# Stepwise changes to a nanobody against a Gordonia terrae acyl-CoA synthetase

The target is a *Gordonia terrae* protein of the acyl-CoA synthetase (AMP-forming)/AMP-acid ligase II family, possibly a single domain of it.

Target sequence: MKDMIISGGENIYPREIEDVLFGMDGIADAAVVGVPSDKWGVSPVAVVVASPDSVITGDDVLAHCRAHLARFKAPVDVLFVDVLPRNAVGKVLKRELRAPFWDGRARSVN

Starting nanobody, numbered sequentially along the chain like the target: EVQLVESGGGLVQAGGSLRLSCVASGIDIEDDLTAWYRQPPGNERDWVATIADEKTTYADSVKGRFTVSRDNAKNTLYLQMNSLEPEDTATYYCWDDDDQIWGQGTLVTVSS

The predicted pose of the binder on its target:
């Protein structure tokens, strides 16, 4: 299997992943955040706000992304949150989302 | 205009040291995940080191020899490279993950 990013040198654009996420039913808001990776340097994680009454899972989100993106571009994990933290101009506060992954222990926060 | 500009590359003998700089303009890198990558001649781009939230990680091939740091007042990312080896020869790029921007690269050549 040779389609993984071996060194993490390929460009992975959060917007490309986000566009795919927004094409999925059951997602109200989404952002892609880079987290440290000992193997790839930086890996993308999808942070998702589920729509009301949605029953989507992290596996559903990953499968959707893998169906619509090259394998090396797909997020390596999914985190569910109630709301994306944003500053006054609407920029997602990625440091806040990234902090649990530095502890290495965040999985899902729904 | 948003850009990252690397400098400090050059020709150095094995065992030597270089300090690379990456100056950011048009964005603030203080809260970002930023990293160094390198592309050896004729090869793919490899990860070197990452700094975010005061934590650093390194590729196994550079641990103990390279140090990544950031001066937020100067909006600048650094890579201190010590004990350089010929296999460290590459074009070095800085990367800001939050804004998805590469620098232009700076060439490091390590001669035996």
């Amino acid at each position: 299997m040779k389609d993984m990013i071996i060194s993490g040198g390929e460009n992975i654009y959060p917007r490309e992943i986000e566009d795919v996420l927004f094409g999925m039913d059951g997602i109200a808001d989404a952002a892609v955040v880079g987290v440290p990776s000992d193997k790839w340097g930086v890996s993308p994680v999808a942070v998702v706000v589920a729509s009301p009454d949605s029953v989507i899972t992290g596996d559903d989100v990953l499968a959707h992304c893998r169906a619509h993106l090259a394998r090396f571009k797909a997020p390596v994990d999914v985190l569910f949150v109630d709301v994306l933290p944003r500053n006054a101009v609407g920029k997602v506060l990625k440091r806040e989302l990234r902090a649990p992954f530095w502890d290495g222990r965040a999985r899902s926060v729904n | 205009e948003v850009q990252l500009v690397e400098s400090g590359g050059g020709l150095v003998q094995a065992g030597g040291s270089l300090r690379l700089s990456c100056v950011a303009s048009g964005i603030d890198i203080e809260d970002d995940l930023t990293a160094w990558y390198r592309q050896p001649p004729g090869n793919e781009r490899d990860w070197v080191a990452t700094i975010a939230d005061e934590k650093t990680t390194y590729a196994d091939s550079v641990k103990g020899r390279f140090t990544v740091s950031r001066d937020n007042a100067k909006n600048t990312l650094y890579l201190q490279m010590n004990s350089l080896e010929p296999e460290d020869t590459a074009t070095y790029y800085c990367w800001d993950d939050d804004d998805q921007i590469w620098g232009q690269g700076t060439l490091v050549t390590v001669s035996s």

All structures and binding effects described here come from computation, not measurement.

## Step 1: D53P

Each step alters the template, the best design so far, which at first is the starting nanobody. Here D53 in CDR2 becomes proline. The aspartate rests against target R95 and W102, forming a salt bridge with the first and a hydrogen bond with the second.

Computationally, the binder carrying D53P binds less well than the template, and the change is dropped. The variant cannot be placed reliably on the target. Proline offers neither polar interaction and restricts the backbone, so it may disturb the shape of the loop.

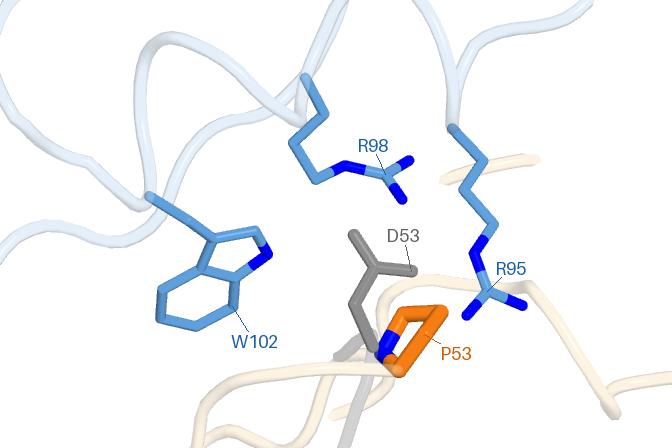
D53P laid onto the earlier pose near target R95, R98 and W102, with the old side chain in gray, the new one in orange and target residues in blue. Here and below, any dashes link polar atoms that lie close in one sampled model; the text counts only contacts that most of the models share.

## Step 2: L33W, D53S and D97N

This step changes all three CDRs. L33 lies against target V35, P36, V42 and R98, while D53 engages target R95 and W102. D97 touches target V42 and hydrogen-bonds to the backbone of G34.

In silico, affinity declines relative to the template, which is retained. No dependable binding mode emerges. Tryptophan may crowd the space around leucine, and the other two changes each remove a charge, but their effects cannot be separated.

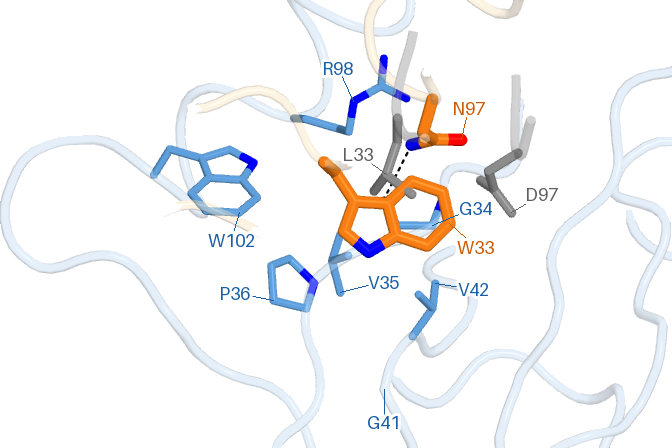
L33W and D97N beside target G34, V35, P36, G41, V42, R98 and W102.

## Step 3: T50N

T50 in CDR2, which only grazes target G41 and V42, becomes asparagine.

The predicted binding outlook is negative, and threonine stays. The variant's position on the target is uncertain, and such light contacts do not explain the loss. One possibility is that the branched threonine supports the nanobody's own strand better.

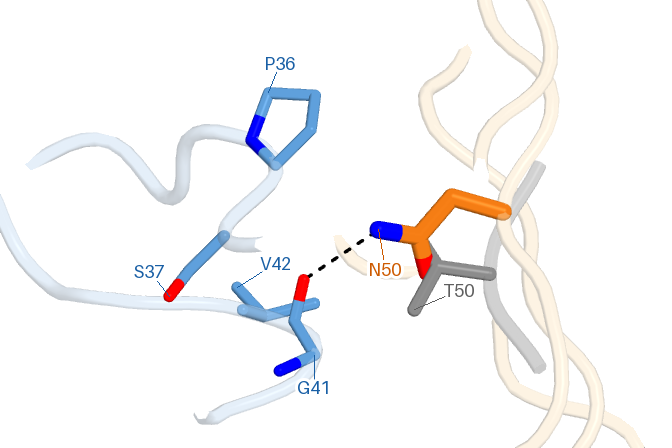
T50N near target P36, S37, G41 and V42.

## Step 4: D31E

D31 in CDR1 leans on target R95 and forms a salt bridge with it. Glutamate extends the side chain by one carbon.

Following D31E, the target is expected to be bound about as well as by the template, which remains unchanged. E31 keeps both interactions and adds a hydrogen bond from its backbone to target R98. The flexible arginine at target position 95 can apparently meet an acid of either length.

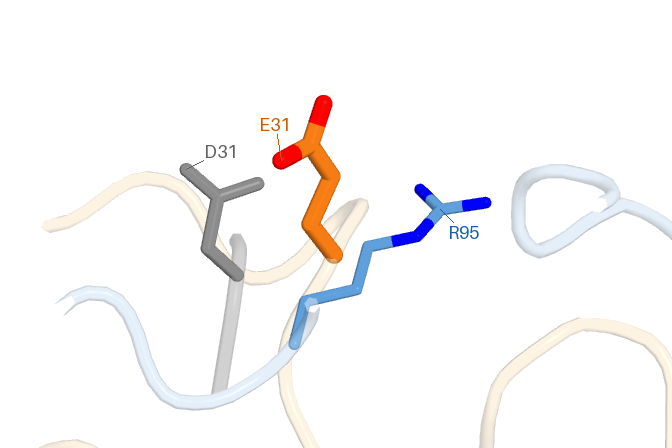
D31E beside target R95.

## Step 5: T57D

T57 in CDR2 makes only glancing contact with target D38 and W102. The change puts a negative charge there.

Computationally, the T57D binder compares favorably with the template and replaces it. D57 forms a salt bridge with R105, on a target loop, and the pose shifts. Binder D53 gains a salt bridge with target R98, and binder K55 gains one with target D103. Binder L33 leaves target V35 and P36 for W102, which binder A52 no longer touches. The new charge pair plausibly drives the gain, although the rearranged contacts may contribute.

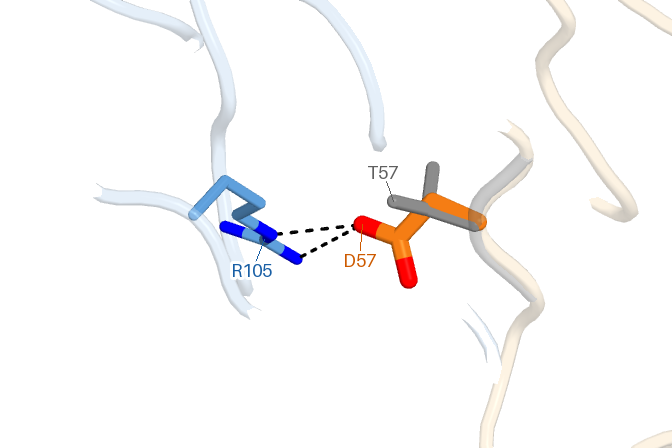
T57D beside target R105, with the old binder laid onto the new pose.

## Step 6: D32E

D32 in CDR1, at the very edge of contact with target R98, is lengthened to glutamate.

In silico, affinity falls below that of the template, so the change is discarded. No reliable pose is found, and the contacts give no clear reason. Since the charge is preserved, the shorter side chain may simply fit this part of the loop better.

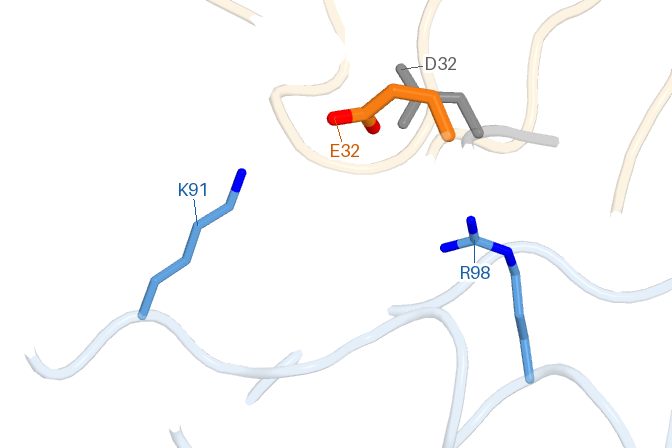
D32E near target K91 and R98.

## Step 7: D97F

D97 in CDR3 hydrogen-bonds to the backbone of target G34. Phenylalanine exchanges this small acid for an aromatic ring.

The predicted outlook for binding is positive, and D97F enters the template. F97 settles against target P14, V32, V33, G34 and V42, a nonpolar patch formed mostly by strands. Covering this surface probably repays more than the lost hydrogen bond, and spares a charge the cost of shedding water. The pose shifts again: binder A52 regains target W102, binder K55 loses its salt bridge to target D103, and binder D57 comes near the like-charged target D38.

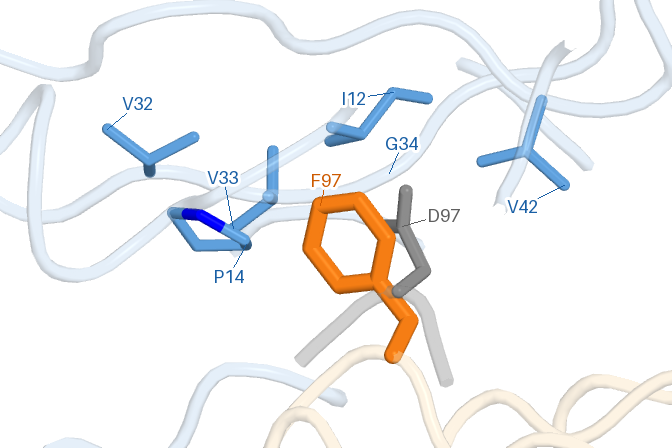
D97F among target I12, P14, V32, V33, G34 and V42.

## Step 8: T56I

T56 in CDR2 hydrogen-bonds to the backbone of target A106 through both its main chain and its hydroxyl, and rests on target S108. Isoleucine is similarly branched but nonpolar.

With T56I, the target is predicted to be bound about as well as before, and the template stands. I56 makes no persistent contact with the target, which suggests that the threonine's hydrogen bonds add little net stability, perhaps because water can replace them.

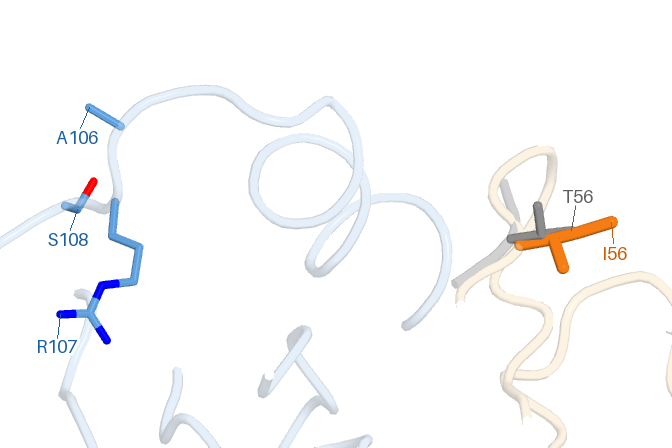
T56I near target A106, R107 and S108.

## Step 9: T56E

The same threonine, still paired with target A106 and touching S108, now becomes glutamate.

Computationally, this binder performs comparably to the template, so T56 is kept. E56 preserves the main-chain hydrogen bond with target A106 and forms another through its side chain with S108. Hydroxyl, nonpolar and acidic side chains all fare alike here, marking the position as tolerant.

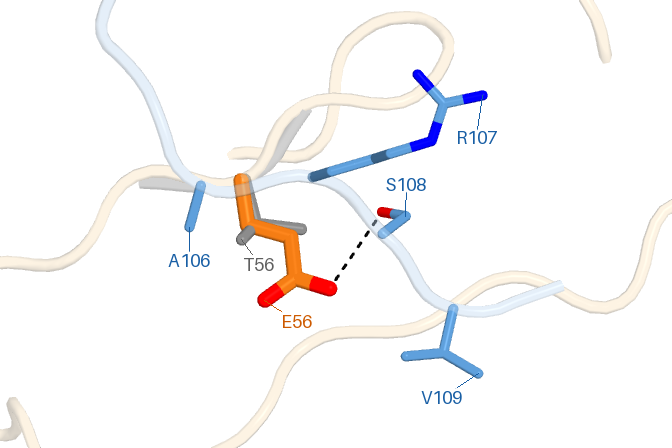
T56E beside target A106, R107, S108 and V109.

## Step 10: L33N

L33 in CDR1 now nestles among target G34, V42, R98 and W102. Asparagine is of similar size but polar.

In silico, affinity drops far below that of the template, and leucine is retained. The variant has no convincing pose. Leucine spans the target's strands and helical residues, and an amide probably cannot replace that nonpolar packing or find enough hydrogen-bond partners there.

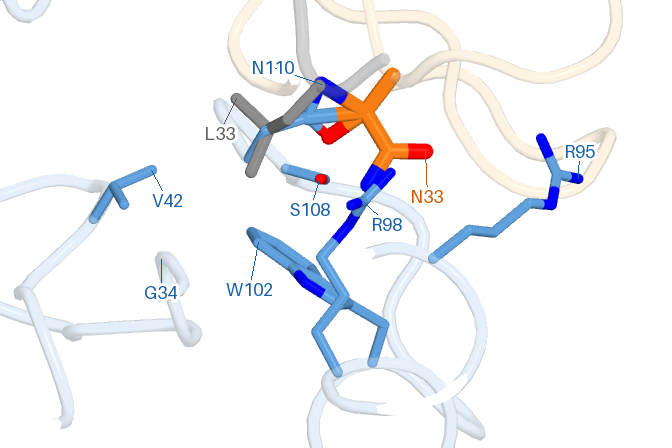
L33N among target G34, V42, R95, R98, W102, S108 and N110.

## Step 11: D31V, E54K and F97N

In CDR1, D31 forms a salt bridge with target R95 and a hydrogen bond from its backbone to R98. In CDR2, E54 forms a salt bridge with target R107 and pairs main chains with S108. F97 covers the nonpolar patch around target V32 and V42.

The predicted binding outlook for the three changes is strongly negative, and none is kept. The complex cannot be modelled with confidence. Valine removes a charge pair, lysine sets a positive charge where an arginine is the partner, and asparagine gives up the ring. Any of these could contribute.

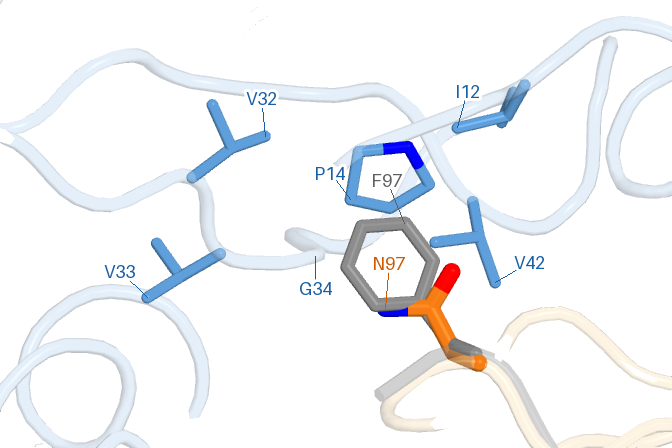
F97N laid onto the earlier pose beside target I12, P14, V32, V33, G34 and V42.

## Step 12: A52S, D53Y and Q100A

In CDR2, A52 touches target W102, while D53 rests on target R95 and forms salt bridges with R95 and R98. In CDR3, Q100 lies against target Y13, P14 and R15.

Following these changes, the target is expected to be bound better than by the template, and all three are carried forward. S52 keeps the W102 contact and adds a hydrogen bond to target R98. Y53 gives up both salt bridges but stays against R95, as aromatic rings often do with arginine. A100 touches only Y13. Binder D32 also gains a hydrogen bond from its backbone to target R98, and binder F97 reaches target P44. No single change can be credited, but position 53 evidently need not be acidic in this combination.

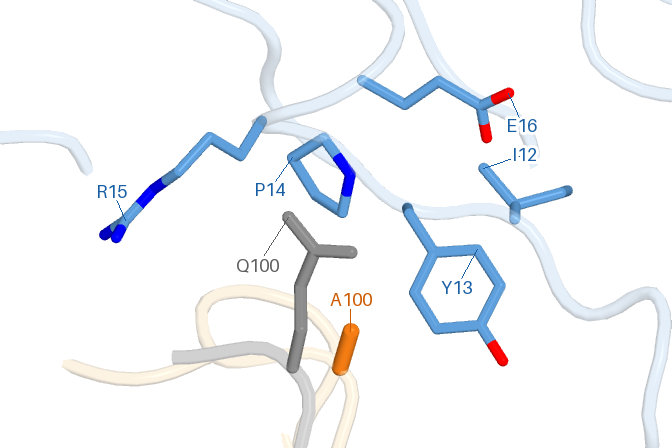
Q100A near target I12, Y13, P14, R15 and E16.

## Step 13: D99N

D99 in CDR3 has no lasting contact with the target. Asparagine removes its charge while preserving its shape.

Computationally, the D99N binder matches the template, which is left as it is. N99 is equally out of contact, so the charge here seems to matter little.

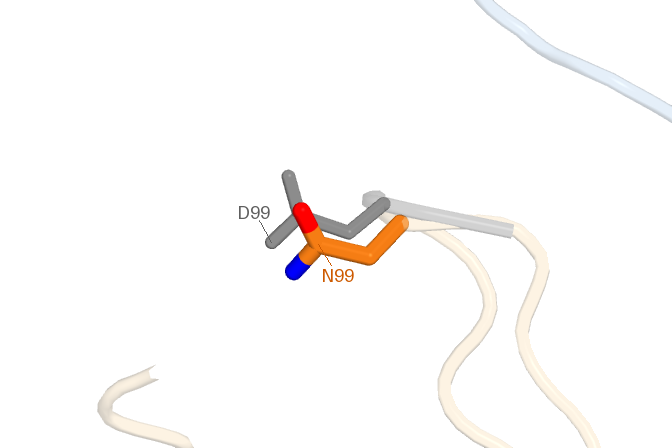
D99N, with no target residue close enough to be drawn.

## Step 14: D28T, I29V and D99N

Two CDR1 changes now accompany D99N. None of the three original residues touches the target consistently.

In silico, affinity is on par with the template, and the set is not adopted. The new residues also stay clear of the target, which probably explains why losing two charges and a methyl group makes little difference.

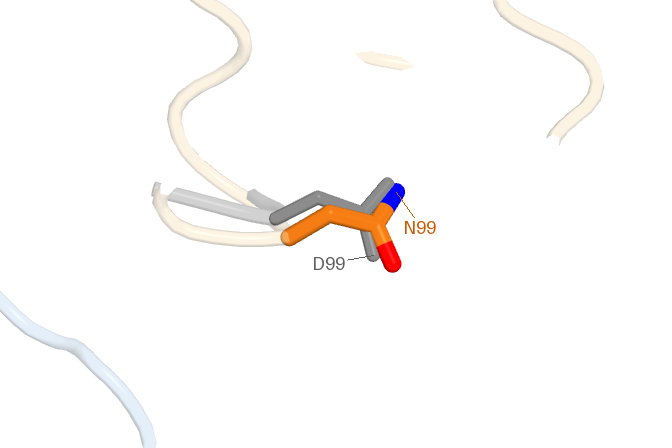
D99N in the triple variant, with no target residue near enough to be shown.

## Step 15: D28T

D28, which lies outside the interface, is changed to threonine alone.

The predicted binding outlook is neutral, and the template keeps its aspartate. T28 makes no stable contact either. Together with the two preceding steps, this argues against large opposing effects hidden in the triple variant.

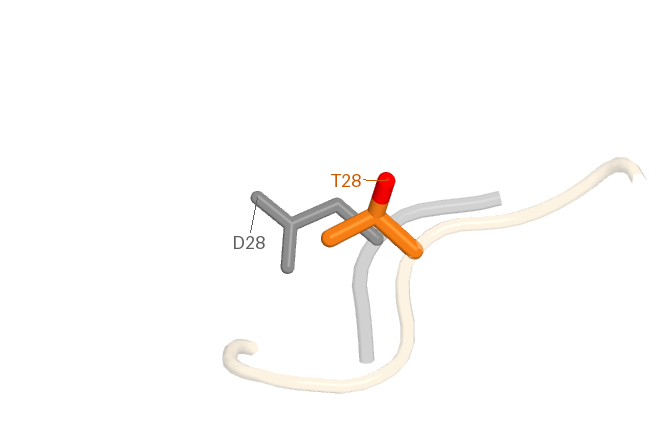
D28T, with no target residue within drawing range.

## Step 16: F97D

F97, which now covers target P14, V32, V33, G34, V42 and P44, reverts to the starting aspartate.

After F97D, the target is predicted to be bound far worse than by the template, so phenylalanine stays. The variant loses any well-defined pose. This single reversal agrees with step 7 and supports the inference that the patch favors a large nonpolar side chain over a small charged one.

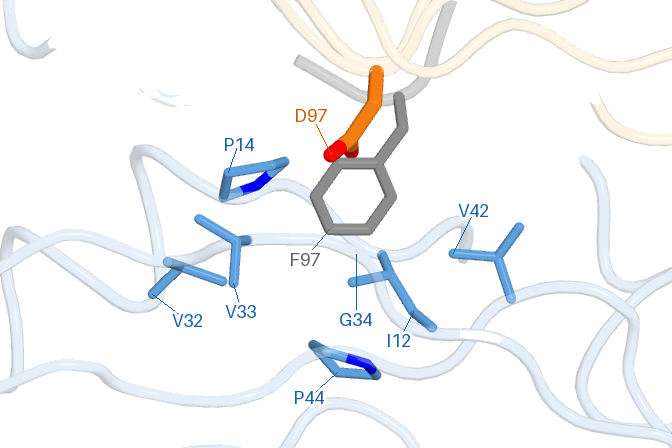
F97D laid onto the earlier pose beside target I12, P14, V32, V33, G34, V42 and P44.

## Step 17: S52E

S52 in CDR2 hydrogen-bonds to target R98 and touches W102. Glutamate brings a longer, charged side chain to this spot.

Computationally, the S52E binder compares very unfavorably with the template and is set aside. E52 itself is well connected: it lies against target R95, R98 and W102, with a salt bridge to R98 and a hydrogen bond to W102. Binder Y53 also gains a hydrogen bond to R95. However, the pose shifts, binder D31 loses its packing on R95, and the backbones of binder D31 and D32 both release R98. The larger residue probably displaces CDR1, at a cost its own contacts cannot repay.

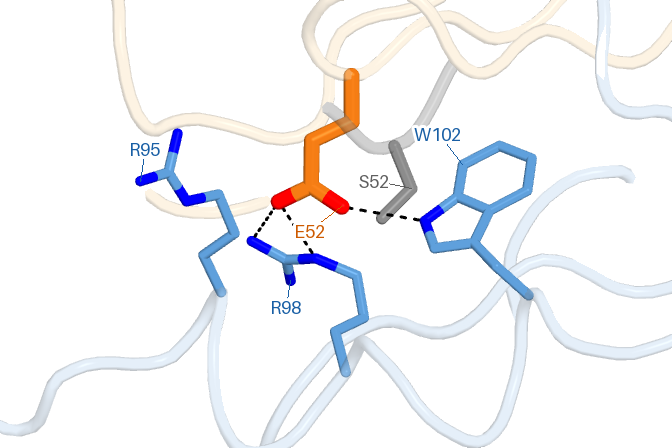
S52E beside target R95, R98 and W102.

## The resulting design

The best design is the template from step 12, carrying A52S, D53Y, T57D, D97F and Q100A. It is predicted to bind far better than the starting nanobody, with a confidently modelled interface.

Final sequence: EVQLVESGGGLVQAGGSLRLSCVASGIDIEDDLTAWYRQPPGNERDWVATISYEKTDYADSVKGRFTVSRDNAKNTLYLQMNSLEPEDTATYYCWDFDDAIWGQGTLVTVSS

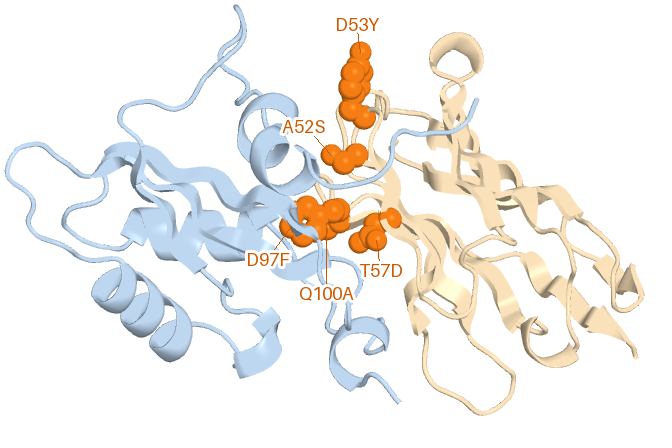
The whole final complex, with the target in pale blue, the binder in pale orange and side chains that differ from the start as orange spheres.

## What the target wants from a binder

The predictions favor nonpolar cover for the target's strands. An aromatic ring at binder position 97 suits the patch of target P14, V32, V33, G34, V42 and P44, while leucine at binder position 33 links G34 and V42 to R98 and W102.

Around target R95, R98 and W102, they favor a small residue at binder position 52, leaving the CDR1 backbone free to meet R98. Either acid serves at position 31, and tyrosine at 53 is favored in company with S52 and A100. On the target's loop, R105 rewards an aspartate at binder position 57. Binder E54 pairs with target R107, although its contribution is never isolated. Binder positions 28, 29, 56 and 99 tolerate the changes tried.

The predictions disfavor small polar or charged residues at binder positions 33 and 97, proline at 53, asparagine at 50, and glutamate at 32 or 52. Even on this arginine-rich surface, an added salt bridge appears worthwhile only if the surrounding interface can accommodate it.